Interviewer: The target is a bacterial Rid family detoxifying hydrolase: MKEIMHSTYAHTPVGPYSLAVKAGSLIFMSGQIAPAATGANLYEAQTRAILNTIQSILHSWQLTMDNILKATIFLTDMNQFSVVNDVYASFFPTTPPARSCVEVSSLPKDSKVEIEVIVTAE

The starting binder is a nanobody: QVQLQESGGGLVQAGGSLRLSCAVSGITVSYVNMYWYRQAPGKQRELVAIIFGDGYIYYADSAKGRFTISRDNTKNTVYLQMDNLKPEDTAVYYCNAALGIDKYWGQGTQVTVSS

Here is the predicted structure of the unmutated complex.
Amino acid sequence: MKEIMHSTYAHTPVGPYSLAVKAGSLIFMSGQIAPAATGANLYEAQTRAILNTIQSILHSWQLTMDNILKATIFLTDMNQFSVVNDVYASFFPTTPPARSCVEVSSLPKDSKVEIEVIVTAE
Amino acid sequence: QVQLQESGGGLVQAGGSLRLSCAVSGITVSYVNMYWYRQAPGKQRELVAIIFGDGYIYYADSAKGRFTISRDNTKNTVYLQMDNLKPEDTAVYYCNAALGIDKYWGQGTQVTVSS
């Protein structure tokens, strides 16, 4: 059965989508963005802010980053891949999830990075 | 509900020090990205420092070497230690929490540095 998941650490959806949907042991999380994150490099800052948000959402469900099965990274400039990857790697020091990384023309709110994850509740 | 309350501002002579505090309720400071900003009269608000949920720290150039951001998870509080203050540091200082696209701000605390 489809279950709608909620977390204090996520913004309230403002359109026709849920933060996450659980079916059986699988949780499908909407793509996360952090357009307010700043720093010397926006790709670094947004990637770090997004992964911290995902971790906090998972923690509110008594899960960890190790429960992530698949991560999909969307970025607006593939030349920034190494910056994004260095931050990403720091959140998965042992058993990283399956991954895709793709360049897109644009992301919501002029974001540079968006990350979506599929998670196991087991 | 998320609430942020800054304190510790005041009047200080150039070369002096202040420690600002941001008490947070409704969220856990180690689970979010916490920011210090400042706004001088007639100027745009500018970033001072960031402490990310994972503990990574960033300083703006104007703060580097003089200011130290930190947090105390047991008190759910973020700090800004400001040393070697200059008249140019005179501003209202704000703490901020960002969760995705949502931002939460405190009311600010005034810092005035006399020459």

Where do they meet?

Designer: Numbering each chain sequentially, the binder's CDR1 loop lies against target Y9 and helix residues A49, S56 and H59. CDR2 covers the target's T38 to A40 stretch and the helix around R48, which forms a salt bridge with binder D54. CDR3 reaches target loops at Y9, H11, I33, P35 and A36. All structures and binding effects here are computed estimates, untested by experiment.

Interviewer: Does F to Q at position 52 disrupt association with the target?

Designer: Binder F52, in CDR2, rests against target A45, R48 and A49. Yes, association is predicted to suffer. The mutant has no reliable modeled placement, but a flexible, polar amide probably covers this helix less well than a ring.

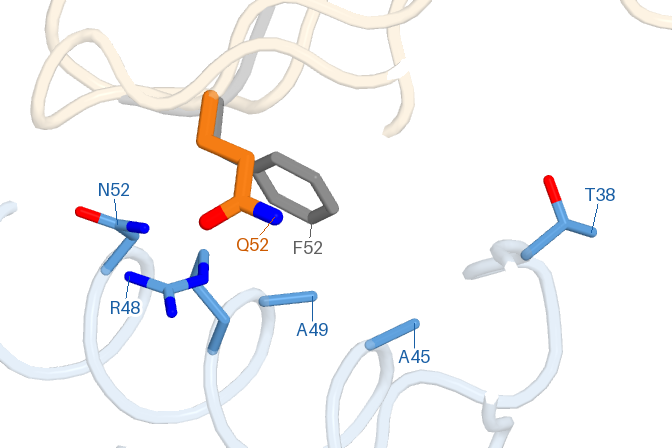
F to Q at position 52, overlaid on the parent's pose near target A45, R48 and A49, with the old side chain gray, the new one orange and target residues blue. In every panel, a dashed line is a polar contact in that particular model; the description keeps to bonds found in a majority of the models.

Interviewer: Does Y to H at position 35 undermine what the parent sequence, the best design so far, does well?

Designer: Binder Y35, in CDR1, only grazes target A36, A37 and T38. Yes, predicted binding worsens. The mutant's pose is uncertain, and such light contacts don't explain the loss. The tyrosine may support the binder's own shape.

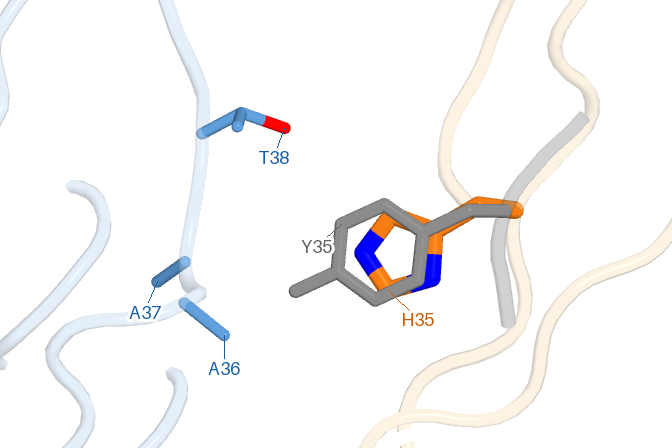
Y to H at position 35, beside target A36, A37 and T38.

Interviewer: Is L to I at position 99 predicted to strengthen or weaken binding?

Designer: Binder L99, in CDR3, leans on target Y9. The change is predicted to strengthen binding and joins the parent sequence. Isoleucine keeps that contact and adds target A10. Branching nearer the backbone may fit the same hydrophobic bulk more closely to this loop.

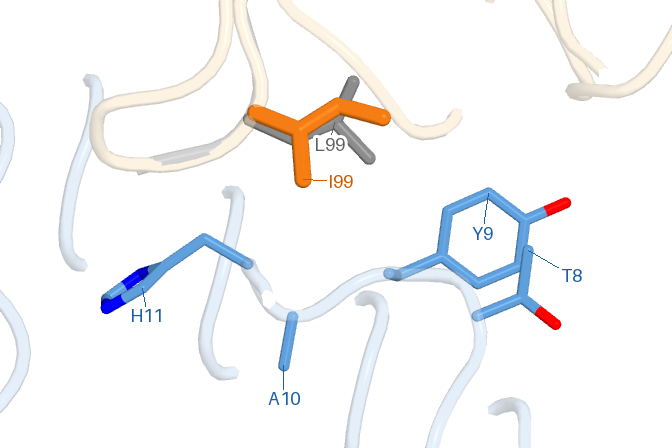
L to I at position 99, with target T8, Y9, A10 and H11.

Interviewer: What is the expected outcome of I to W at position 27?

Designer: Binder I27, in CDR1, also touches target Y9. Binding is likely much improved, and this mutant becomes the parent sequence. Tryptophan lies against target Y9 and hydrogen bonds to the backbone of target T8, so its broad ring and NH donor plausibly both help. Elsewhere, binder N33 gains a hydrogen bond to the backbone of target A49, while binder T28 loses one to target Y9 and binder I101 loses contact with target I33.

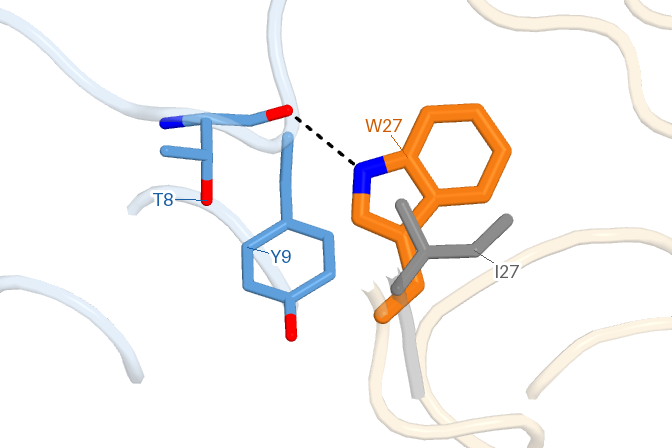
I to W at position 27, beside target T8 and Y9.

Interviewer: Is the binder improved by D to S at position 102?

Designer: Binder D102, in CDR3, sits against target H11. It appears not; predicted binding is far worse. Serine hardly reaches the histidine. Binder T28 and I101 recover the contacts they had lost, but binder N33 loses its bond to target A49, and I101 leaves target V14. Serine may be too short to brace the loop.

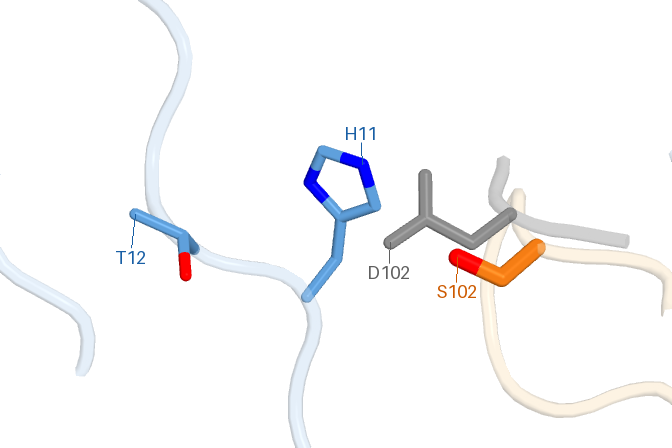
D to S at position 102, near target H11 and T12.

Interviewer: Does the mutant with D to T at position 102 gain or lose affinity?

Designer: The parent sequence still has aspartate against target H11. The mutant loses a great deal of predicted affinity. Threonine only brushes the histidine, and binder L47 and I50 come away from target T38. As with serine, lost reach or lost charge could be responsible.

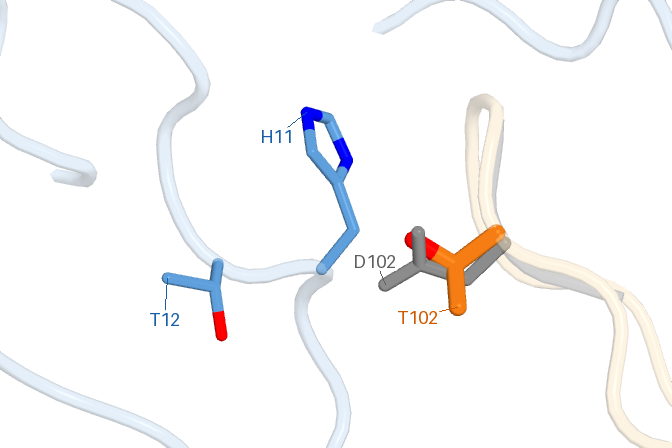
D to T at position 102, near target H11 and T12.

Interviewer: Does Y to F at position 31 disrupt association?

Designer: Binder Y31, in CDR1, contacts target Y9, S56 and H59, and its backbone hydrogen bonds to S56. No, modeled association is about the same, and the parent sequence stays. Phenylalanine preserves all those contacts, suggesting that the hydroxyl adds little.

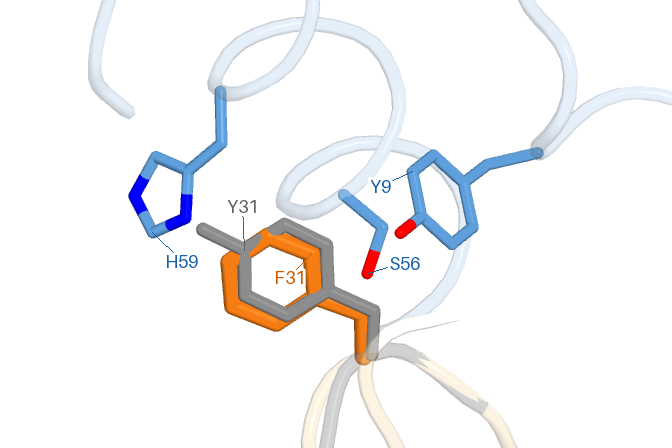
Y to F at position 31, among target Y9, S56 and H59.

Interviewer: Do F to H at position 52 and G to L at position 100 together undermine the parent sequence?

Designer: Binder F52 covers the target helix around R48 and A49, while G100, in CDR3, skims target H11 and I33 through A36. Yes, predicted binding falls sharply. No dependable pose emerges. Histidine may be too polar, or leucine may crowd a space that suits glycine, but their effects can't be separated.

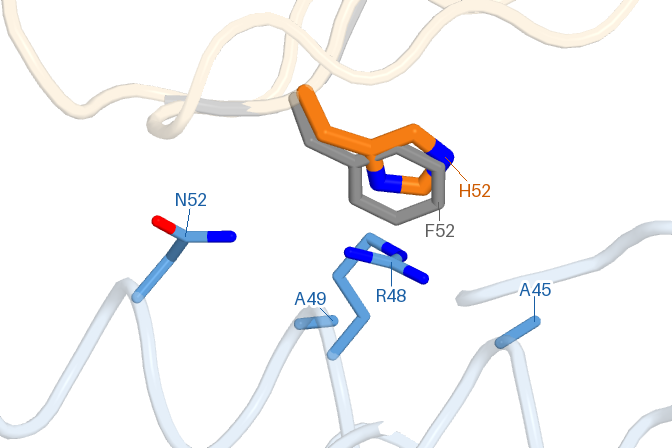
F to H at position 52, overlaid on the parent's pose near target A45, R48, A49 and N52.

Interviewer: Would T to V at position 28 with K to Q at position 103 strengthen or weaken binding?

Designer: Binder T28, in CDR1, hydrogen bonds to target Y9 through its own backbone, and K103, in CDR3, just reaches target A36. The pair is predicted to strengthen binding, and both enter the parent sequence. Valine keeps the backbone bond, glutamine settles against A36, and binder I101 regains target I33. A neutral side chain may suit that alanine better than a charged one, though neither change can be credited alone.

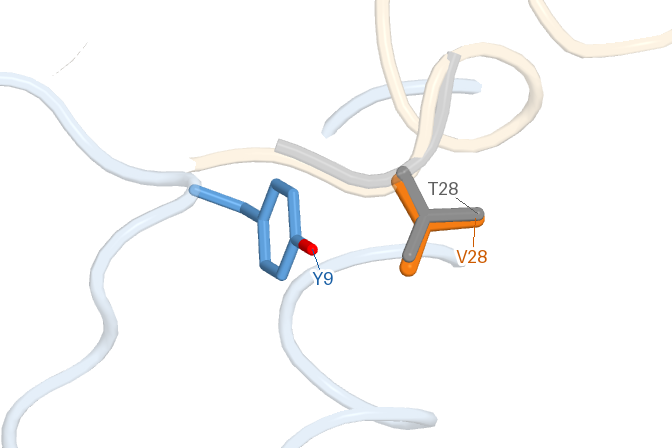
T to V at position 28, beside target Y9.

Interviewer: What outcome is expected from Y to R at position 31?

Designer: The binder's tyrosine lies against target Y9, S56 and H59. Binding is likely impaired relative to the parent sequence. Arginine still touches Y9 and H59, keeps the backbone bond to S56 and adds a hydrogen bond to H59, but it no longer packs against S56. Since phenylalanine is tolerated, the ring's flat surface probably matters more than that added bond.

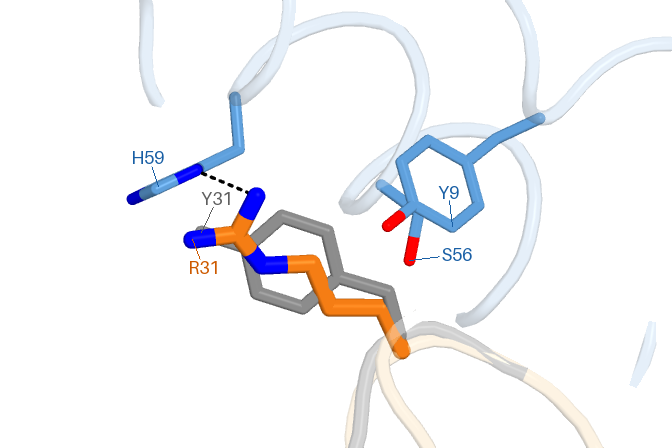
Y to R at position 31, among target Y9, S56 and H59.

Interviewer: Is the binder improved by I to L at position 50?

Designer: Binder I50, in CDR2, rests on target T38. It appears not; predicted binding hardly moves, so isoleucine stays. Leucine makes only a glancing contact with T38, which suggests that close packing from this position isn't essential.

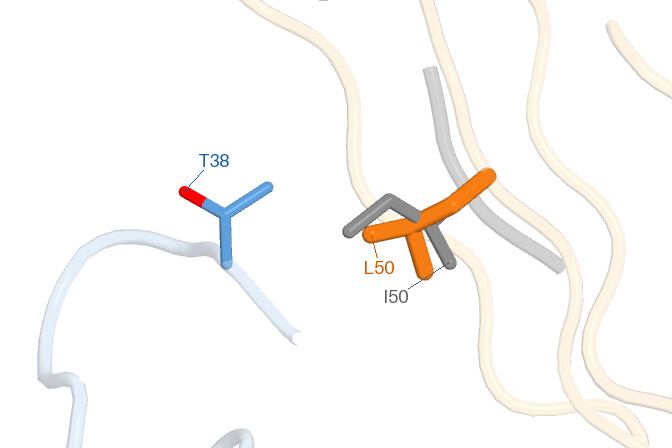
I to L at position 50, beside target T38.

Interviewer: With V to M at position 28 and I to Y at position 101, is affinity gained or lost?

Designer: Binder V28 has the backbone bond to target Y9, and I101, in CDR3, nestles among target H11, V14, I33, P35 and K109. Neither; predicted affinity is about level, and the parent sequence stands. Methionine keeps the bond, which needs no particular side chain. Tyrosine retains those neighbors except P35, while binder I99 picks up target H11. Both changes may be tolerated, or their effects may cancel.

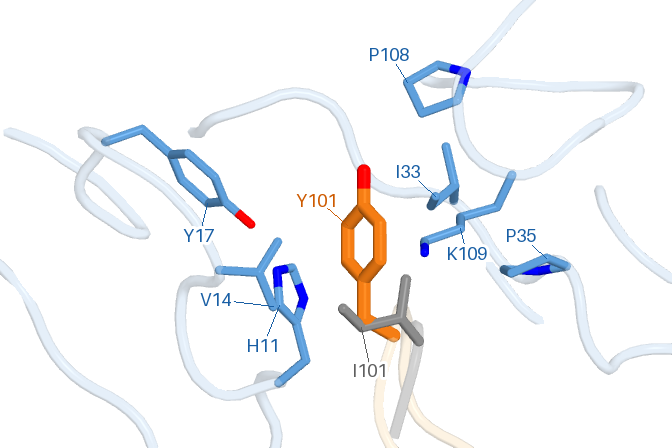
I to Y at position 101, with target H11, V14, I33, P35 and K109.

Interviewer: Do Y to R at position 35 and Y to L at position 56 disrupt association?

Designer: Binder Y35 lightly touches target A37, and Y56, in CDR2, lies against target R48. Yes, the predicted disruption is severe. The mutant can't be placed with confidence. Aromatic rings pair well with arginine, so leucine may give up a useful interaction. Replacing Y35 is also costly with histidine, so either change could contribute.

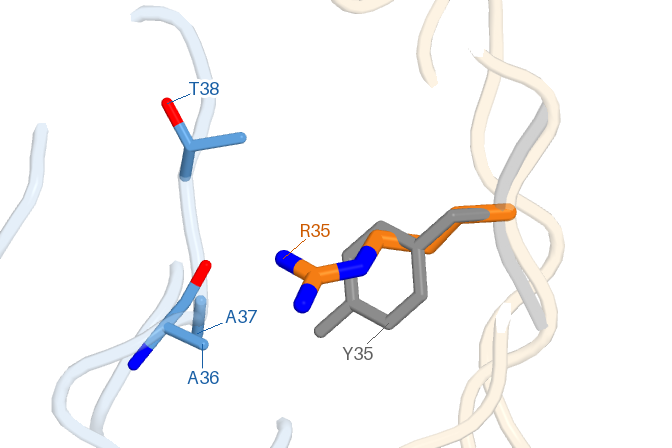
Y to R at position 35, overlaid on the parent's pose near target A36, A37 and T38.

Interviewer: Do I to L at position 101 and Q to F at position 103 undermine the parent sequence?

Designer: Binder I101 contacts target H11, V14, I33, P35 and K109, and binder Q103 meets target A36. Yes, modeled binding is far weaker. Leucine loses V14, phenylalanine stays on A36, and binder N33 loses its bond to target A49. The same losses accompany serine at position 102, hinting that the binder sits differently, though it is unclear which change is responsible.

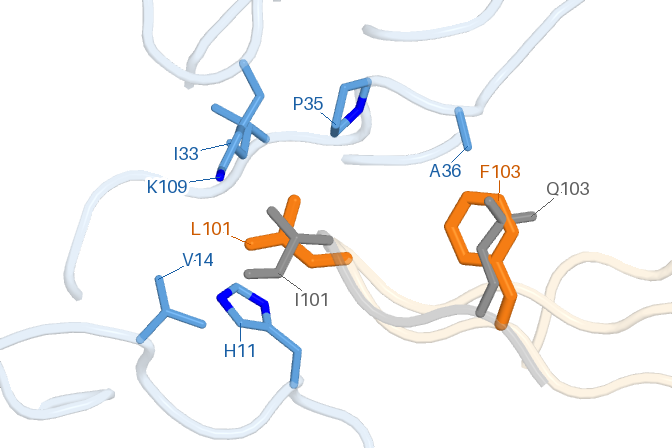
I to L at position 101 and Q to F at position 103, with target H11, V14, I33, P35, A36 and K109.

Interviewer: Is I to F at position 101 predicted to strengthen or weaken binding?

Designer: The isoleucine occupies that same target patch, including V14 and P35. Neither; predicted binding stays about the same, and isoleucine is retained. Like tyrosine, phenylalanine loses P35 but holds target H11, V14, I33 and K109. This largely nonpolar patch seems to have room for a ring.

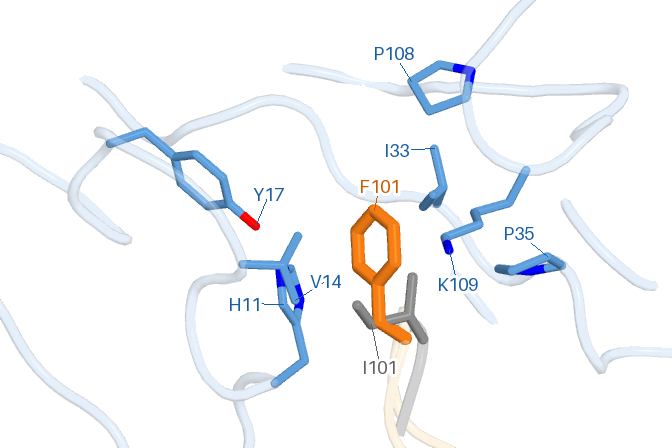
I to F at position 101, with target H11, V14, I33, P35 and K109.

Interviewer: How is D to N at position 102 expected to compare with the parent sequence?

Designer: Binder D102 rests on target H11 and, in this parent, hydrogen bonds to the backbone of target T12. Binding is likely comparable, and aspartate stays. Asparagine keeps the H11 contact without the bond or the charge. Set beside serine and threonine, tried on an earlier parent, this suggests that having the shape to reach H11 matters most.

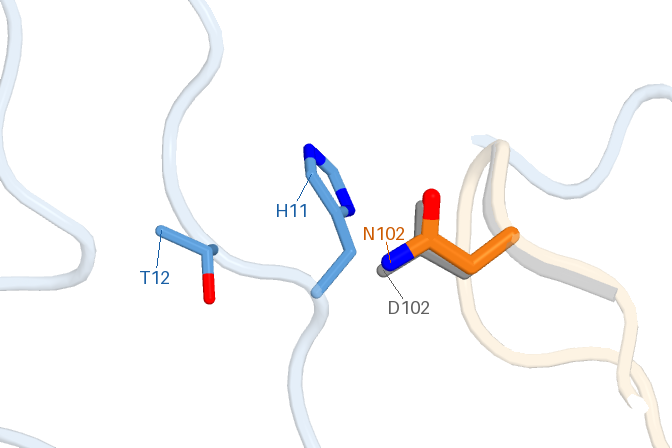
D to N at position 102, near target H11 and T12.

Interviewer: Which design is best overall?

Designer: The one carrying I to W at position 27, T to V at position 28, L to I at position 99 and K to Q at position 103: QVQLQESGGGLVQAGGSLRLSCAVSGWVVSYVNMYWYRQAPGKQRELVAIIFGDGYIYYADSAKGRFTISRDNTKNTVYLQMDNLKPEDTAVYYCNAAIGIDQYWGQGTQVTVSS

It is predicted to bind far better than the starting nanobody, and its interface is modeled with confidence.

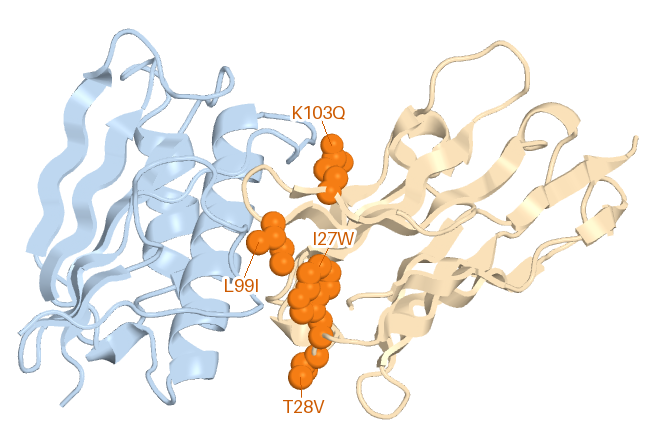
The whole final complex, with the target pale blue, the binder pale orange and side chains that differ from the start as orange spheres.

Interviewer: What does this target want from a binder?

Designer: Around target T8 to A10, the predictions favor tryptophan at binder position 27 and isoleucine at 99, with an aromatic ring at 31 spanning target Y9, S56 and H59. In CDR3, they favor isoleucine or an aromatic residue at 101 that reaches target V14, and aspartate or asparagine at 102 against target H11. Valine at 28 and glutamine at 103 are favored as a pair, and position 50 accepts isoleucine or leucine.

On the target helix around R48 and A49, the predictions favor keeping binder F52. Binder N33, D54 and Y56 also contact that helix, though none is changed on its own.

They argue against glutamine at 52, histidine at 35, arginine at 31 and especially serine or threonine at 102. They also strongly disfavor three pairs: histidine at 52 with leucine at 100, arginine at 35 with leucine at 56, and leucine at 101 with phenylalanine at 103. At the positions explored, a closely fitting shape appears to count for more than charge.